# An antibody Fv against a DUF3052 protein, edit by edit

The starting design was an antibody Fv modelled across the loops, strands and helices of a DUF3052 domain-containing protein from Flavobacteriaceae. All structures and binding outcomes here are computer predictions, not measurements.

Target: MPSTSGYSGTPLAKKLGIKEGFSMLLYHSPEHYFNLFADLPENLSIHKTLIDKEFDFVHVFCTSIQELEEIAEKHKNCLKQNGMLWVSWPKGSSSIKTDLKREPVREHLLSIGLVDTKVAAIDEDWSGLKFVYRLKDRT

Starting design: VH: EVQLVQSGAEVKKPGSSVKVSCKASGYTFTNNDMHWVRQAPGQGLEWIGEIFPLLDQPKYNQKFKDRATLTVDKSTSTAYMELSSLRSEDTAVYYCARYSTDILRPMTAVWGQGTLVTVSS VL: DIQMTQSPSSVSASVGDRVTITCKASQSILSLLAWYQQKPGKSPKLLIYKTNNLESGVPSRFSDSGSGTDFTLTISSLQPEDFATYFCQQSFILPFTFGGGTKVEIK

Backbone model:
Amino acid sequence: MPSTSGYSGTPLAKKLGIKEGFSMLLYHSPEHYFNLFADLPENLSIHKTLIDKEFDFVHVFCTSIQELEEIAEKHKNCLKQNGMLWVSWPKGSSSIKTDLKREPVREHLLSIGLVDTKVAAIDEDWSGLKFVYRLKDRT
Amino acid sequence: EVQLVQSGAEVKKPGSSVKVSCKASGYTFTNNDMHWVRQAPGQGLEWIGEIFPLLDQPKYNQKFKDRATLTVDKSTSTAYMELSSLRSEDTAVYYCARYSTDILRPMTAVWGQGTLVTVSS
Amino acid sequence: DIQMTQSPSSVSASVGDRVTITCKASQSILSLLAWYQQKPGKSPKLLIYKTNNLESGVPSRFSDSGSGTDFTLTISSLQPEDFATYFCQQSFILPFTFGGGTKVEIK
């Protein structure tokens, strides 16, 4: 079933900023990830393995700070300069075990040179935080 | 339970083509990549490619891209691998494999039983 | 392509022995390595995924270690049913690539 996450009613693909023609990288996304979208744009290219500087959109799902620290920079390096990286972790209300909260996620991604711009609920179990390159780091 | 059931063994002549099927059950077929791997007799495993069924989006090992074609039939949850211009060195067991997207057990694979393709004159 | 070099190519051991198999990647694959067991005429069976994650139903005598480029699989006390060929596989970059295999024979 498609989901309009959060309290705004905005369809999820629009909320996440997914656009037609995007090249997308997914890390450990839930099996139901694509069922969340009522409004999935056309002509997407979906990838699960790393290609340097290839992607408009990257979405990583993590349950531990150790995992996030291991994979975050490699996934950052896969972004186009104008691309976005969404990092998702389990909500406090979720039964999925985690040592992640928004603050540790934010701190780590800032430490590797990205800045956060938006928070969103992905579904009933997952929160997300959007990151982009700082303007001064884009070429 | 995730299951992958492949079509039966085939004997082919050089220069012909083979199409192996892989029928999936026990998971959401459209949302998971299907991989194809082969194993020549007494040898190791070789990755041929993958396909994302939702978007009908194949990706190939460069070695096979000119001869291999990966397709799906979403209505029957079946993946297909076709290999053309067969040579004797294409004699192998061909496997389909589905890699899990389960967040607790990511990148775990379930394999089909294999399909022996023998290329001989 | 990432080349996976596996050694030894074979080993003969007695029941109860400790067996160690090594796998070396031509570049860092982080911890994105899996180990498979394959018996004659059968499809590969996953033992360990993403390093240090034992697949459900696999005996605890199987373990692995490593990160980056150097990885090991250990069978702490070899059992008769462990006669098989073992392969490593990286899942870091396409194409996925596999080690050449290690045949474990029981003396």
């Amino acid at each position: 079933m498609p989901s309009t996450s959060g309290y705004s009613g905005t369809p999820l693909a629009k909320k996440l900023g997914i656009k037609e023609g995007f090249s997308m990288l997914l890390y450990h996304s839930p099996e139901h990830y694509f069922n969340l979208f009522a409004d999935l744009p056309e002509n997407l290219s979906i990838h699960k393995t790393l290609i340097d500087k290839e992607f408009d959109f990257v979405h990583v799902f993590c349950t531990s700070i150790q995992e996030l620290e291991e994979i975050a920079e490699k996934h950052k390096n896969c972004l186009k300069q104008n691309g976005m990286l969404w990092v998702s972790w389990p909500k406090g209300s979720s039964s999925i075990k985690t040592d992640l909260k928004r603050e540790p996620v934010r701190e780590h991604l800032l430490s590797i040179g990205l800045v956060d711009t938006k928070v969103a609920a992905i579904d009933e179990d997952w929160s997300g935080l959007k990151f982009v390159y700082r303007l001064k780091d884009r070429t | 339970e995730v299951q992958l059931v492949q079509s039966g063994a085939e004997v082919k002549k050089p220069g012909s083509s083979v199409k192996v099927s892989c029928k999936a059950s026990g998971y959401t077929f459209t949302n998971n990549d299907m991989h194809w791997v082969r194993q020549a007799p007494g040898q190791g495993l070789e990755w041929i490619g993958e396909i994302f069924p939702l978007l009908d989006q194949p990706k190939y090992n460069q070695k096979f891209k000119d001869r291999a074609t990966l397709t799906v039939d979403k209505s029957t949850s079946t993946a297909y691998m076709e290999l053309s211009s067969l040579r004797s060195e294409d004699t192998a067991v061909y496997y389909c494999a589905r890699y899990s997207t389960d967040i607790l057990r990511p990148m775990t694979a379930v394999w089909g039983q294999g399909t022996l393709v023998t290329v001989s004159s | 392509d990432i080349q996976m070099t596996q050694s030894p190519s074979s080993v003969s051991a007695s029941v109860g022995d400790r067996v160690t198999i090594t796998c070396k990647a031509s570049q860092s694959i982080l911890s994105l390595l899996a180990w498979y067991q394959q018996k004659p005429g059968k499809s590969p069976k996953l033992l360990i995924y993403k390093t240090n994650n034992l697949e459900s139903g696999v005996p605890s005598r199987f373990s692995d270690s490593g990160s980056g480029t150097d990885f090991t699989l250990t069978i702490s006390s070899l059992q008769p049913e462990d006669f098989a060929t073992y392969f490593c596989q990286q899942s870091f970059i396409l194409p996925f690539t596999f080690g050449g295999g290690t045949k474990v024979e029981i003396k």

Binder residues carry H: (heavy) or L: (light), target residues have no prefix, and numbering is sequential along each chain.

CDR-H1 made polar contacts with Glu31, Asn35 and Lys48, while CDR-H2 covered Phe34 and the stretch around Ile46. CDR-H3 reached His28, Phe61, Thr63 and Trp126. The light chain met Thr49, Leu50 and the helical surface from Glu67 to Lys74. Each round edited the best design so far, called the reference.

## The nonpolar contacts of CDR-L3 and CDR-H2

Round 1 tried L:Leu94→Ser, replacing a leucine that rested on Thr49. Once the edit was made, the predicted interaction was badly undermined. No reliable binding pose emerged, possibly because the small, polar serine could not cover Thr49.

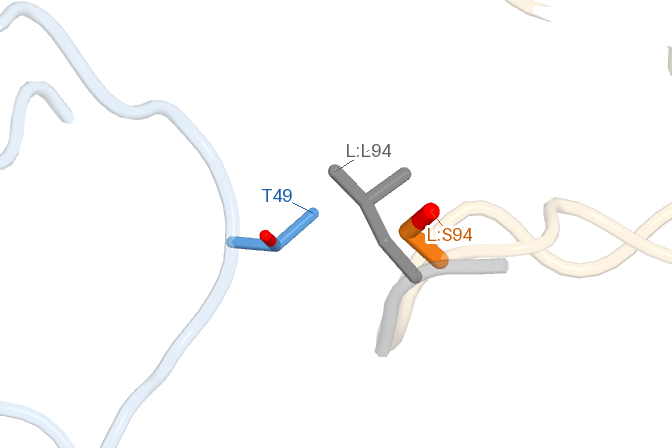
L:Leu94→Ser beside Thr49, with the old side chain gray, the new one orange and the target's residues blue. In every panel, a dashed line is a polar contact in that particular model; a bond that most other predictions lack is treated as absent in the text.

Round 2 paired H:Phe52→Trp with L:Phe96→Leu. The first ring lay against Phe34 and Ile46, and the second grazed Thr49. Together the edits sharply weakened predicted binding, leaving the Fv's placement uncertain. Tryptophan may have been too bulky, though either edit could be responsible.

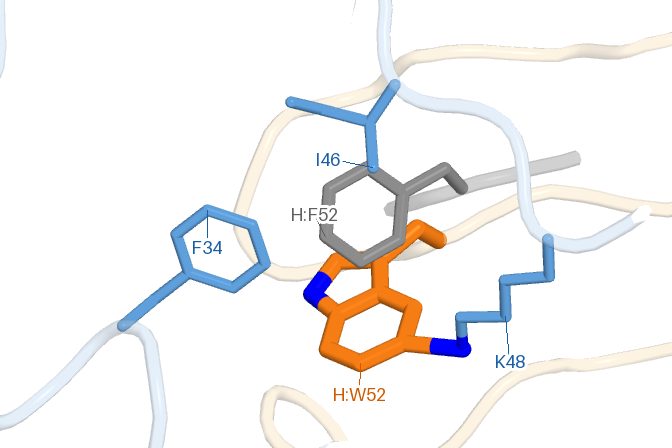
H:Phe52→Trp with Phe34, Ile46 and Lys48.

Round 3 combined H:Phe52→Ile, at that same patch, with H:Ile103→Leu, where isoleucine touched His28, Phe61, Thr63 and Trp126. The computed verdict was strongly detrimental, with no dependable pose. Both edits kept nonpolar side chains, suggesting that shape mattered at one or both sites.

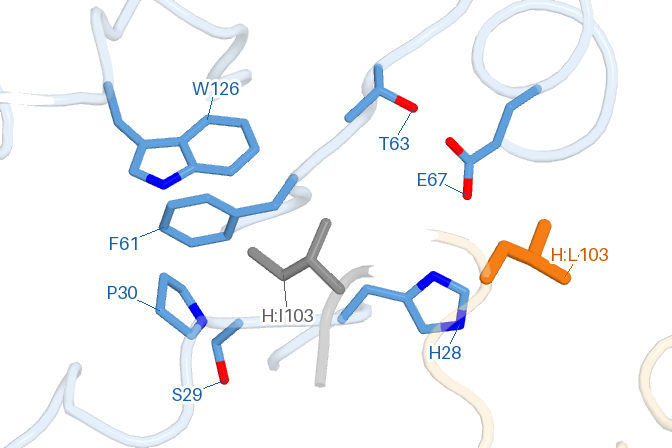
H:Ile103→Leu overlaid on the reference pose, near His28, Phe61, Thr63 and Trp126.

## CDR-H3 and the salt bridges

Round 4 made H:Thr101→Ser and H:Leu104→Phe. The threonine brushed His28 and Ser29, while the leucine had no consistent partner. All told, the variant was predicted to bind about the same, and it was not kept. Serine still skimmed Ser29, and phenylalanine reached Ile96 without an evident net benefit.

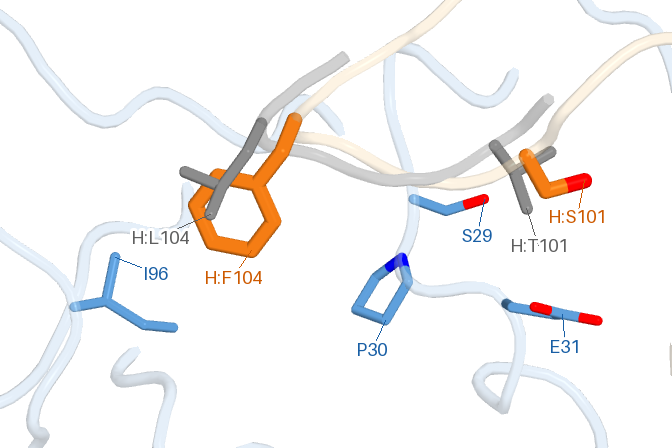
H:Thr101→Ser and H:Leu104→Phe with Ser29, Pro30, Glu31 and Ile96.

Round 5 introduced H:Asp33→Tyr and L:Lys50→Gln. The aspartate formed a salt bridge with Lys48; the lysine formed one with Glu67 and leaned on His28. The variant showed much poorer predicted binding and no settled pose. Removing both charge pairs was a plausible cause, but their costs could not be separated.

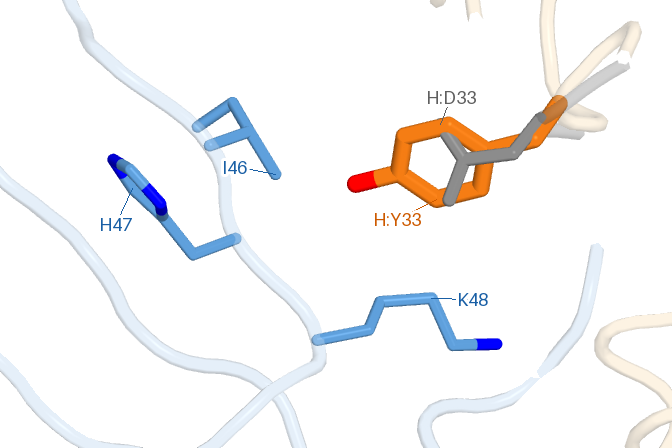
H:Asp33→Tyr with Ile46, His47 and Lys48.

Round 6 tried H:Ile103→Pro, at the patch around Phe61 and Trp126, with H:Arg105→Lys, where arginine made no lasting contact. With these edits, the predicted interaction was greatly strengthened, and the variant became the reference.

Proline kept His28, Phe61 and Trp126, gave up Thr63 and added Ser29 and Pro30. H:Thr101 settled onto His28, while H:Asn32 lost its hydrogen bond and packing with Glu31. Proline's ring restricts the backbone and may have held the loop in a complementary shape. H:Lys105 found no regular partner, making proline the likelier contributor, although neither edit was tested alone.

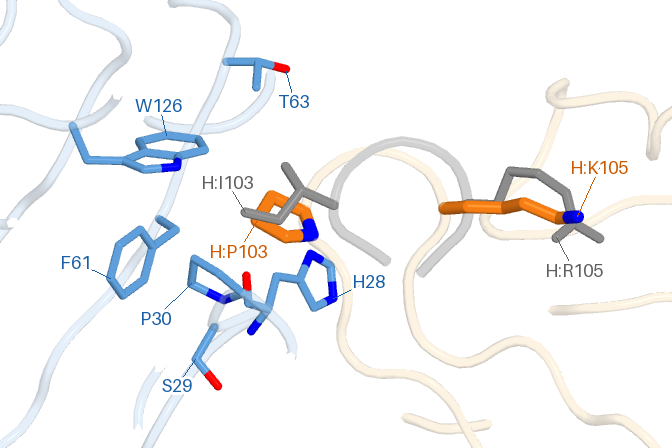
H:Ile103→Pro and H:Arg105→Lys with His28, Ser29, Pro30, Phe61 and Trp126.

## Around the target's Glu31

Round 7 joined H:Asn31→Tyr to H:Phe52→Ala. The asparagine hydrogen-bonded to Asn35 and the Glu31 backbone, and the phenylalanine covered Phe34 and Ile46. The pair severely weakened modelled binding, and no clear pose remained. Lost hydrogen bonds, a gap left by alanine, or both could explain it.

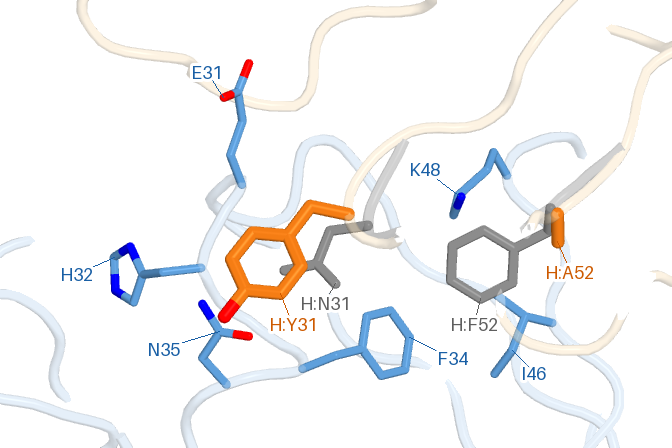
H:Asn31→Tyr and H:Phe52→Ala overlaid on the reference pose, near Glu31, Phe34, Asn35 and Ile46.

Round 8 tested H:Asn32→Asp, where asparagine now only grazed Glu31. The edit was predicted to be highly detrimental, and the Fv could not be reliably placed. Aspartate is close to asparagine in shape, so repulsion from the negative Glu31 was a likely reason.

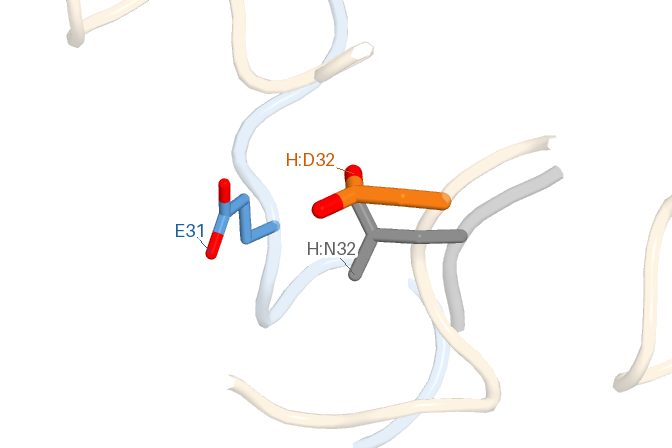
H:Asn32→Asp overlaid on the reference pose, beside Glu31.

Round 9 made H:Arg98→Ser and H:Pro106→Val. In the reference, the arginine formed a salt bridge with Glu31 and the proline sat against His28. Overall, the variant was expected to bind far more weakly, with no trustworthy pose. Serine could not supply the charge, and valine may have altered the loop.

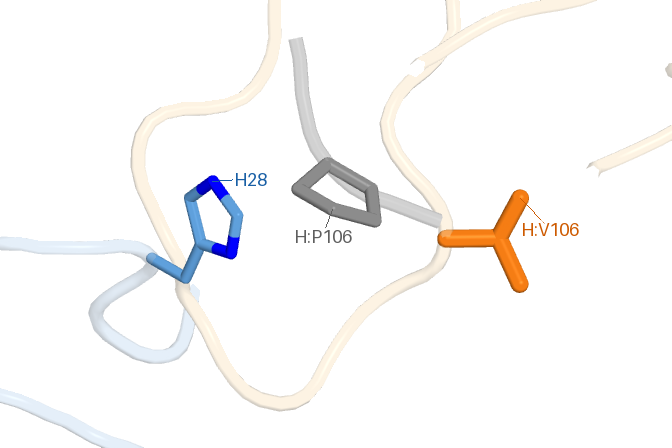
H:Pro106→Val overlaid on the reference pose, beside His28.

## From Lys48 to Ile51, and the nearby helix

Round 10 tried L:Ile93→Tyr, where isoleucine lightly touched Thr49 and Leu50. The variant showed better predicted binding and became the reference. Tyrosine lay against Leu50 and Ile51. Elsewhere, Lys48 gained a backbone hydrogen bond from H:Asn31 and packing from H:Asp33 and H:Phe52, while H:Leu55 left Leu44. The longer side chain may have seated this target loop more snugly against both chains.

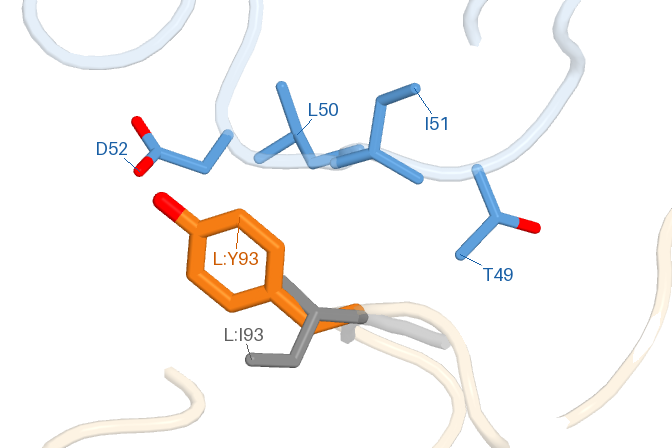
L:Ile93→Tyr with Thr49, Leu50, Ile51 and Asp52.

Round 11 combined H:Thr101→Gln with L:Tyr93→Phe. The threonine touched His28 and Lys48 and hydrogen-bonded to the Ser29 backbone; the tyrosine spanned Leu50 and Ile51. Once both edits were made, the modelled interaction was undermined.

Glutamine kept only Lys48, and phenylalanine only Leu50. The Lys48 contacts gained in round 10 disappeared, although H:Thr28 gained a backbone hydrogen bond to Glu31. Each edit removed a hydroxyl, and either loss may have mattered.

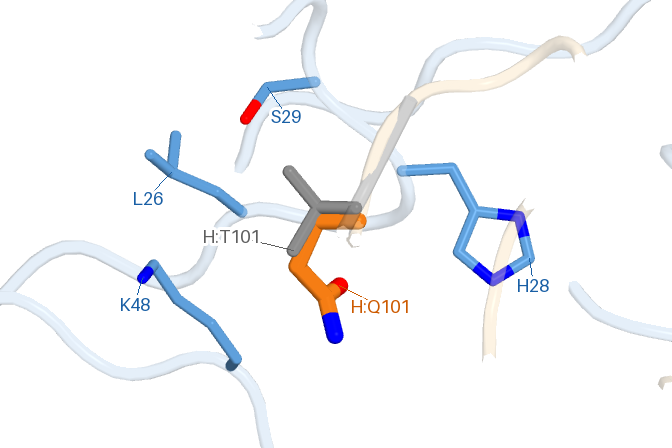
H:Thr101→Gln with Leu26, His28, Ser29 and Lys48.

Round 12 made L:Leu30→Lys, replacing a leucine that now lay on Glu70 and Ile71. The edit greatly weakened predicted binding and left the pose unresolved. Despite the acidic Glu70, this spot may need nonpolar packing, and nearby Lys74 could have repelled the new charge.

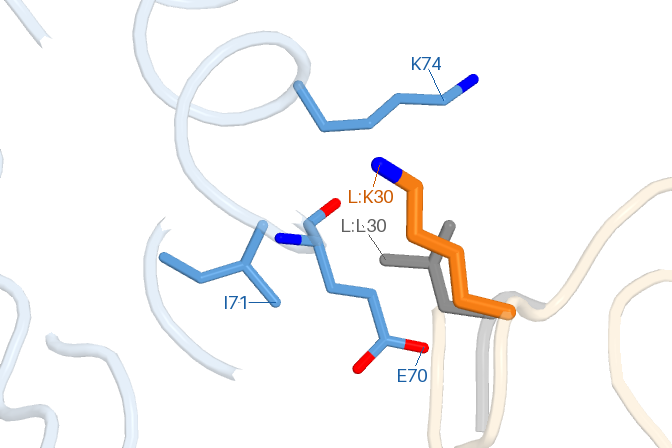
L:Leu30→Lys overlaid on the reference pose, near Glu70, Ile71 and Lys74.

## The polar face of CDR-H1

Round 13 tested H:Asp33→Arg, at the aspartate that packed and paired with Lys48. The computed verdict was heavily detrimental, with no well-defined complex. Arginine presumably turned attraction into repulsion, consistent with round 5, which also removed this acid.

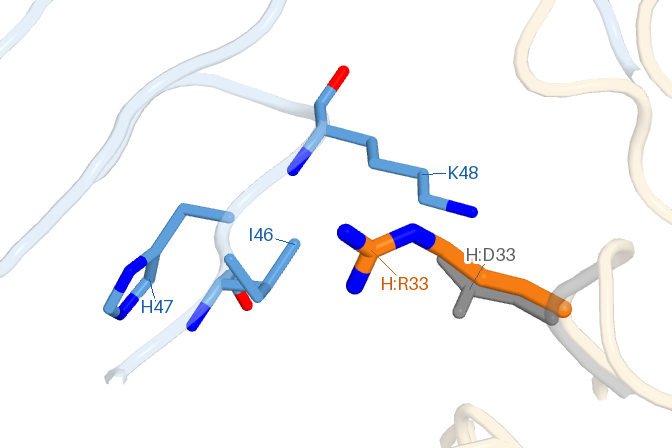
H:Asp33→Arg overlaid on the reference pose, near Ile46, His47 and Lys48.

Round 14 tried H:Asn32→His, where asparagine again rested against Glu31. On balance, the variant was predicted to bind more weakly. Histidine kept that contact and added a hydrogen bond to Glu31, but H:Asn31 lost its bond to Lys48 and L:Leu94 lost contact with Ile51. Accommodating the larger ring may have shifted the wider interface.

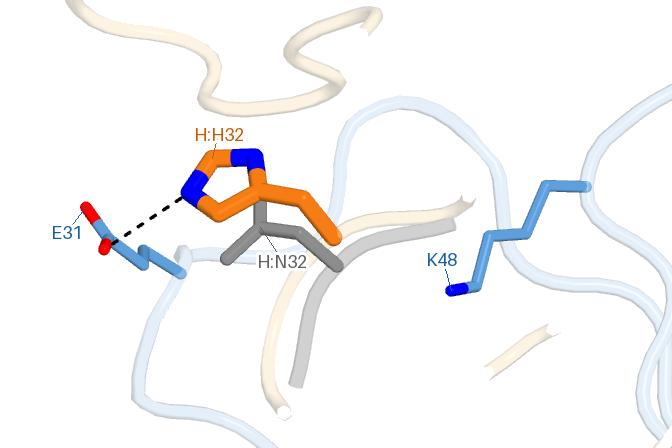
H:Asn32→His with Glu31 and Lys48.

## Along CDR-H2, CDR-L3 and CDR-H3

Round 15 paired H:Phe52→Thr with L:Phe92→His. H:Phe52 touched Phe34, Ile46 and Lys48, while L:Phe92 met Leu50 and Lys74 and shared a backbone hydrogen bond with Leu50. The variant showed far poorer computed binding and no convincing pose. The smaller, more polar replacements probably covered one or both patches less well.

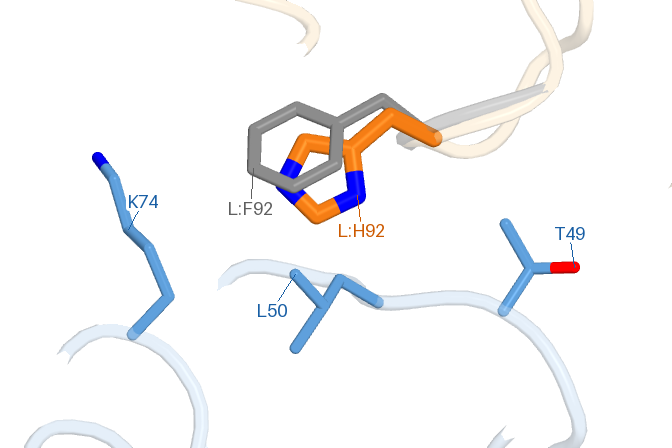
L:Phe92→His overlaid on the reference pose, near Thr49, Leu50 and Lys74.

Round 16 made H:Gln57→Lys. Glutamine lay along Ser45 and hydrogen-bonded to the Ile46 backbone. With the edit in place, the predicted interaction was undermined. Lysine bonded to the Leu44 backbone instead, and L:Leu94 lost Ile51. An amide can both donate and accept hydrogen bonds, which may suit this strand better than lysine's donor-only tip.

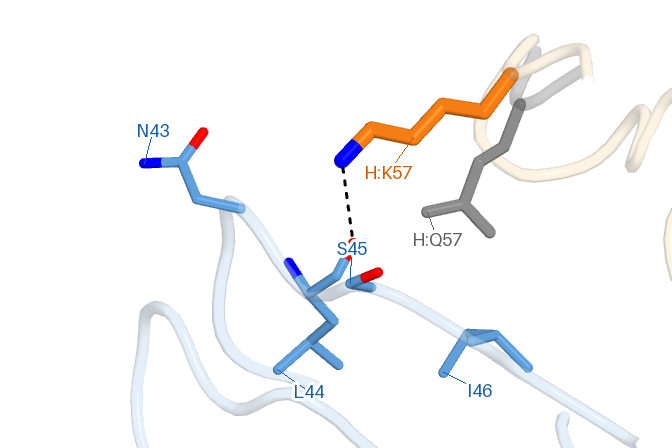
H:Gln57→Lys with Asn43, Leu44, Ser45 and Ile46.

Round 17 combined H:Pro103→Gly with L:Tyr93→Leu. Proline touched His28 through Pro30, Phe61 and Trp126, and tyrosine covered Leu50 and Ile51. These edits weakened predicted binding.

Glycine made only a backbone hydrogen bond with His28, and leucine kept only Leu50. H:Asp102 reached Pro30 and Glu31, and H:Leu55 regained Leu44, but the Lys48 contacts from round 10 vanished again. A floppier CDR-H3, shorter reach in CDR-L3, or both could account for the decline.

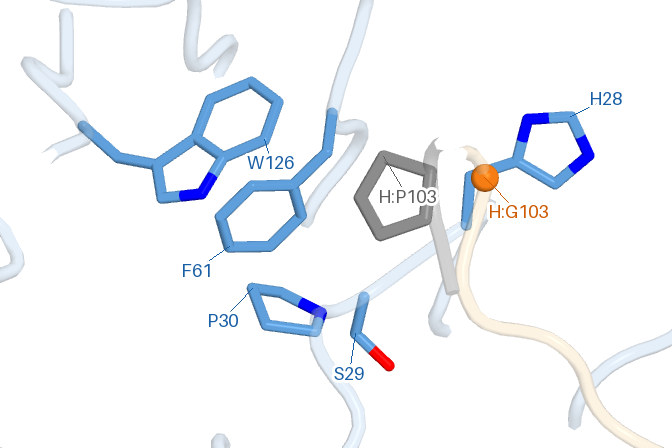
H:Pro103→Gly with His28, Ser29, Pro30, Phe61 and Trp126.

## The whole interface

The best design was the reference from round 10, carrying H:Ile103→Pro, H:Arg105→Lys and L:Ile93→Tyr. Its interface was modelled with confidence, and its predicted binding was far better than the starting design's.

Final design: VH: EVQLVQSGAEVKKPGSSVKVSCKASGYTFTNNDMHWVRQAPGQGLEWIGEIFPLLDQPKYNQKFKDRATLTVDKSTSTAYMELSSLRSEDTAVYYCARYSTDPLKPMTAVWGQGTLVTVSS VL: DIQMTQSPSSVSASVGDRVTITCKASQSILSLLAWYQQKPGKSPKLLIYKTNNLESGVPSRFSDSGSGTDFTLTISSLQPEDFATYFCQQSFYLPFTFGGGTKVEIK

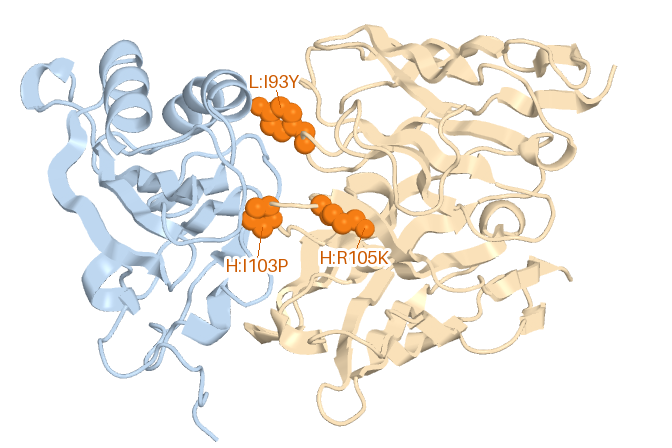
The final complex, with the target pale blue, the binder pale orange and side chains that differ from the start as orange spheres.

Against this target, the predictions favor proline at H:103, facing His28 through Pro30, Phe61 and Trp126, although it arrived alongside H:Lys105. They favor tyrosine at L:93 to span Leu50 and Ile51, and leucines at L:94 and L:30 to cover Thr49 and the helix. Phenylalanine looks preferable at H:52 and L:92, though those positions changed only in paired edits.

Among polar contacts, the predictions favor aspartate at H:33 opposite Lys48, a small neutral amide at H:32 beside Glu31, and glutamine at H:57 along the Ile46 backbone. Paired edits give more tentative support for keeping H:Asn31, H:Arg98 and L:Lys50. The changes to avoid, by these predictions, are those that put like charges together, make nonpolar contacts polar, or add a local hydrogen bond at the expense of contacts around Lys48 and Ile51.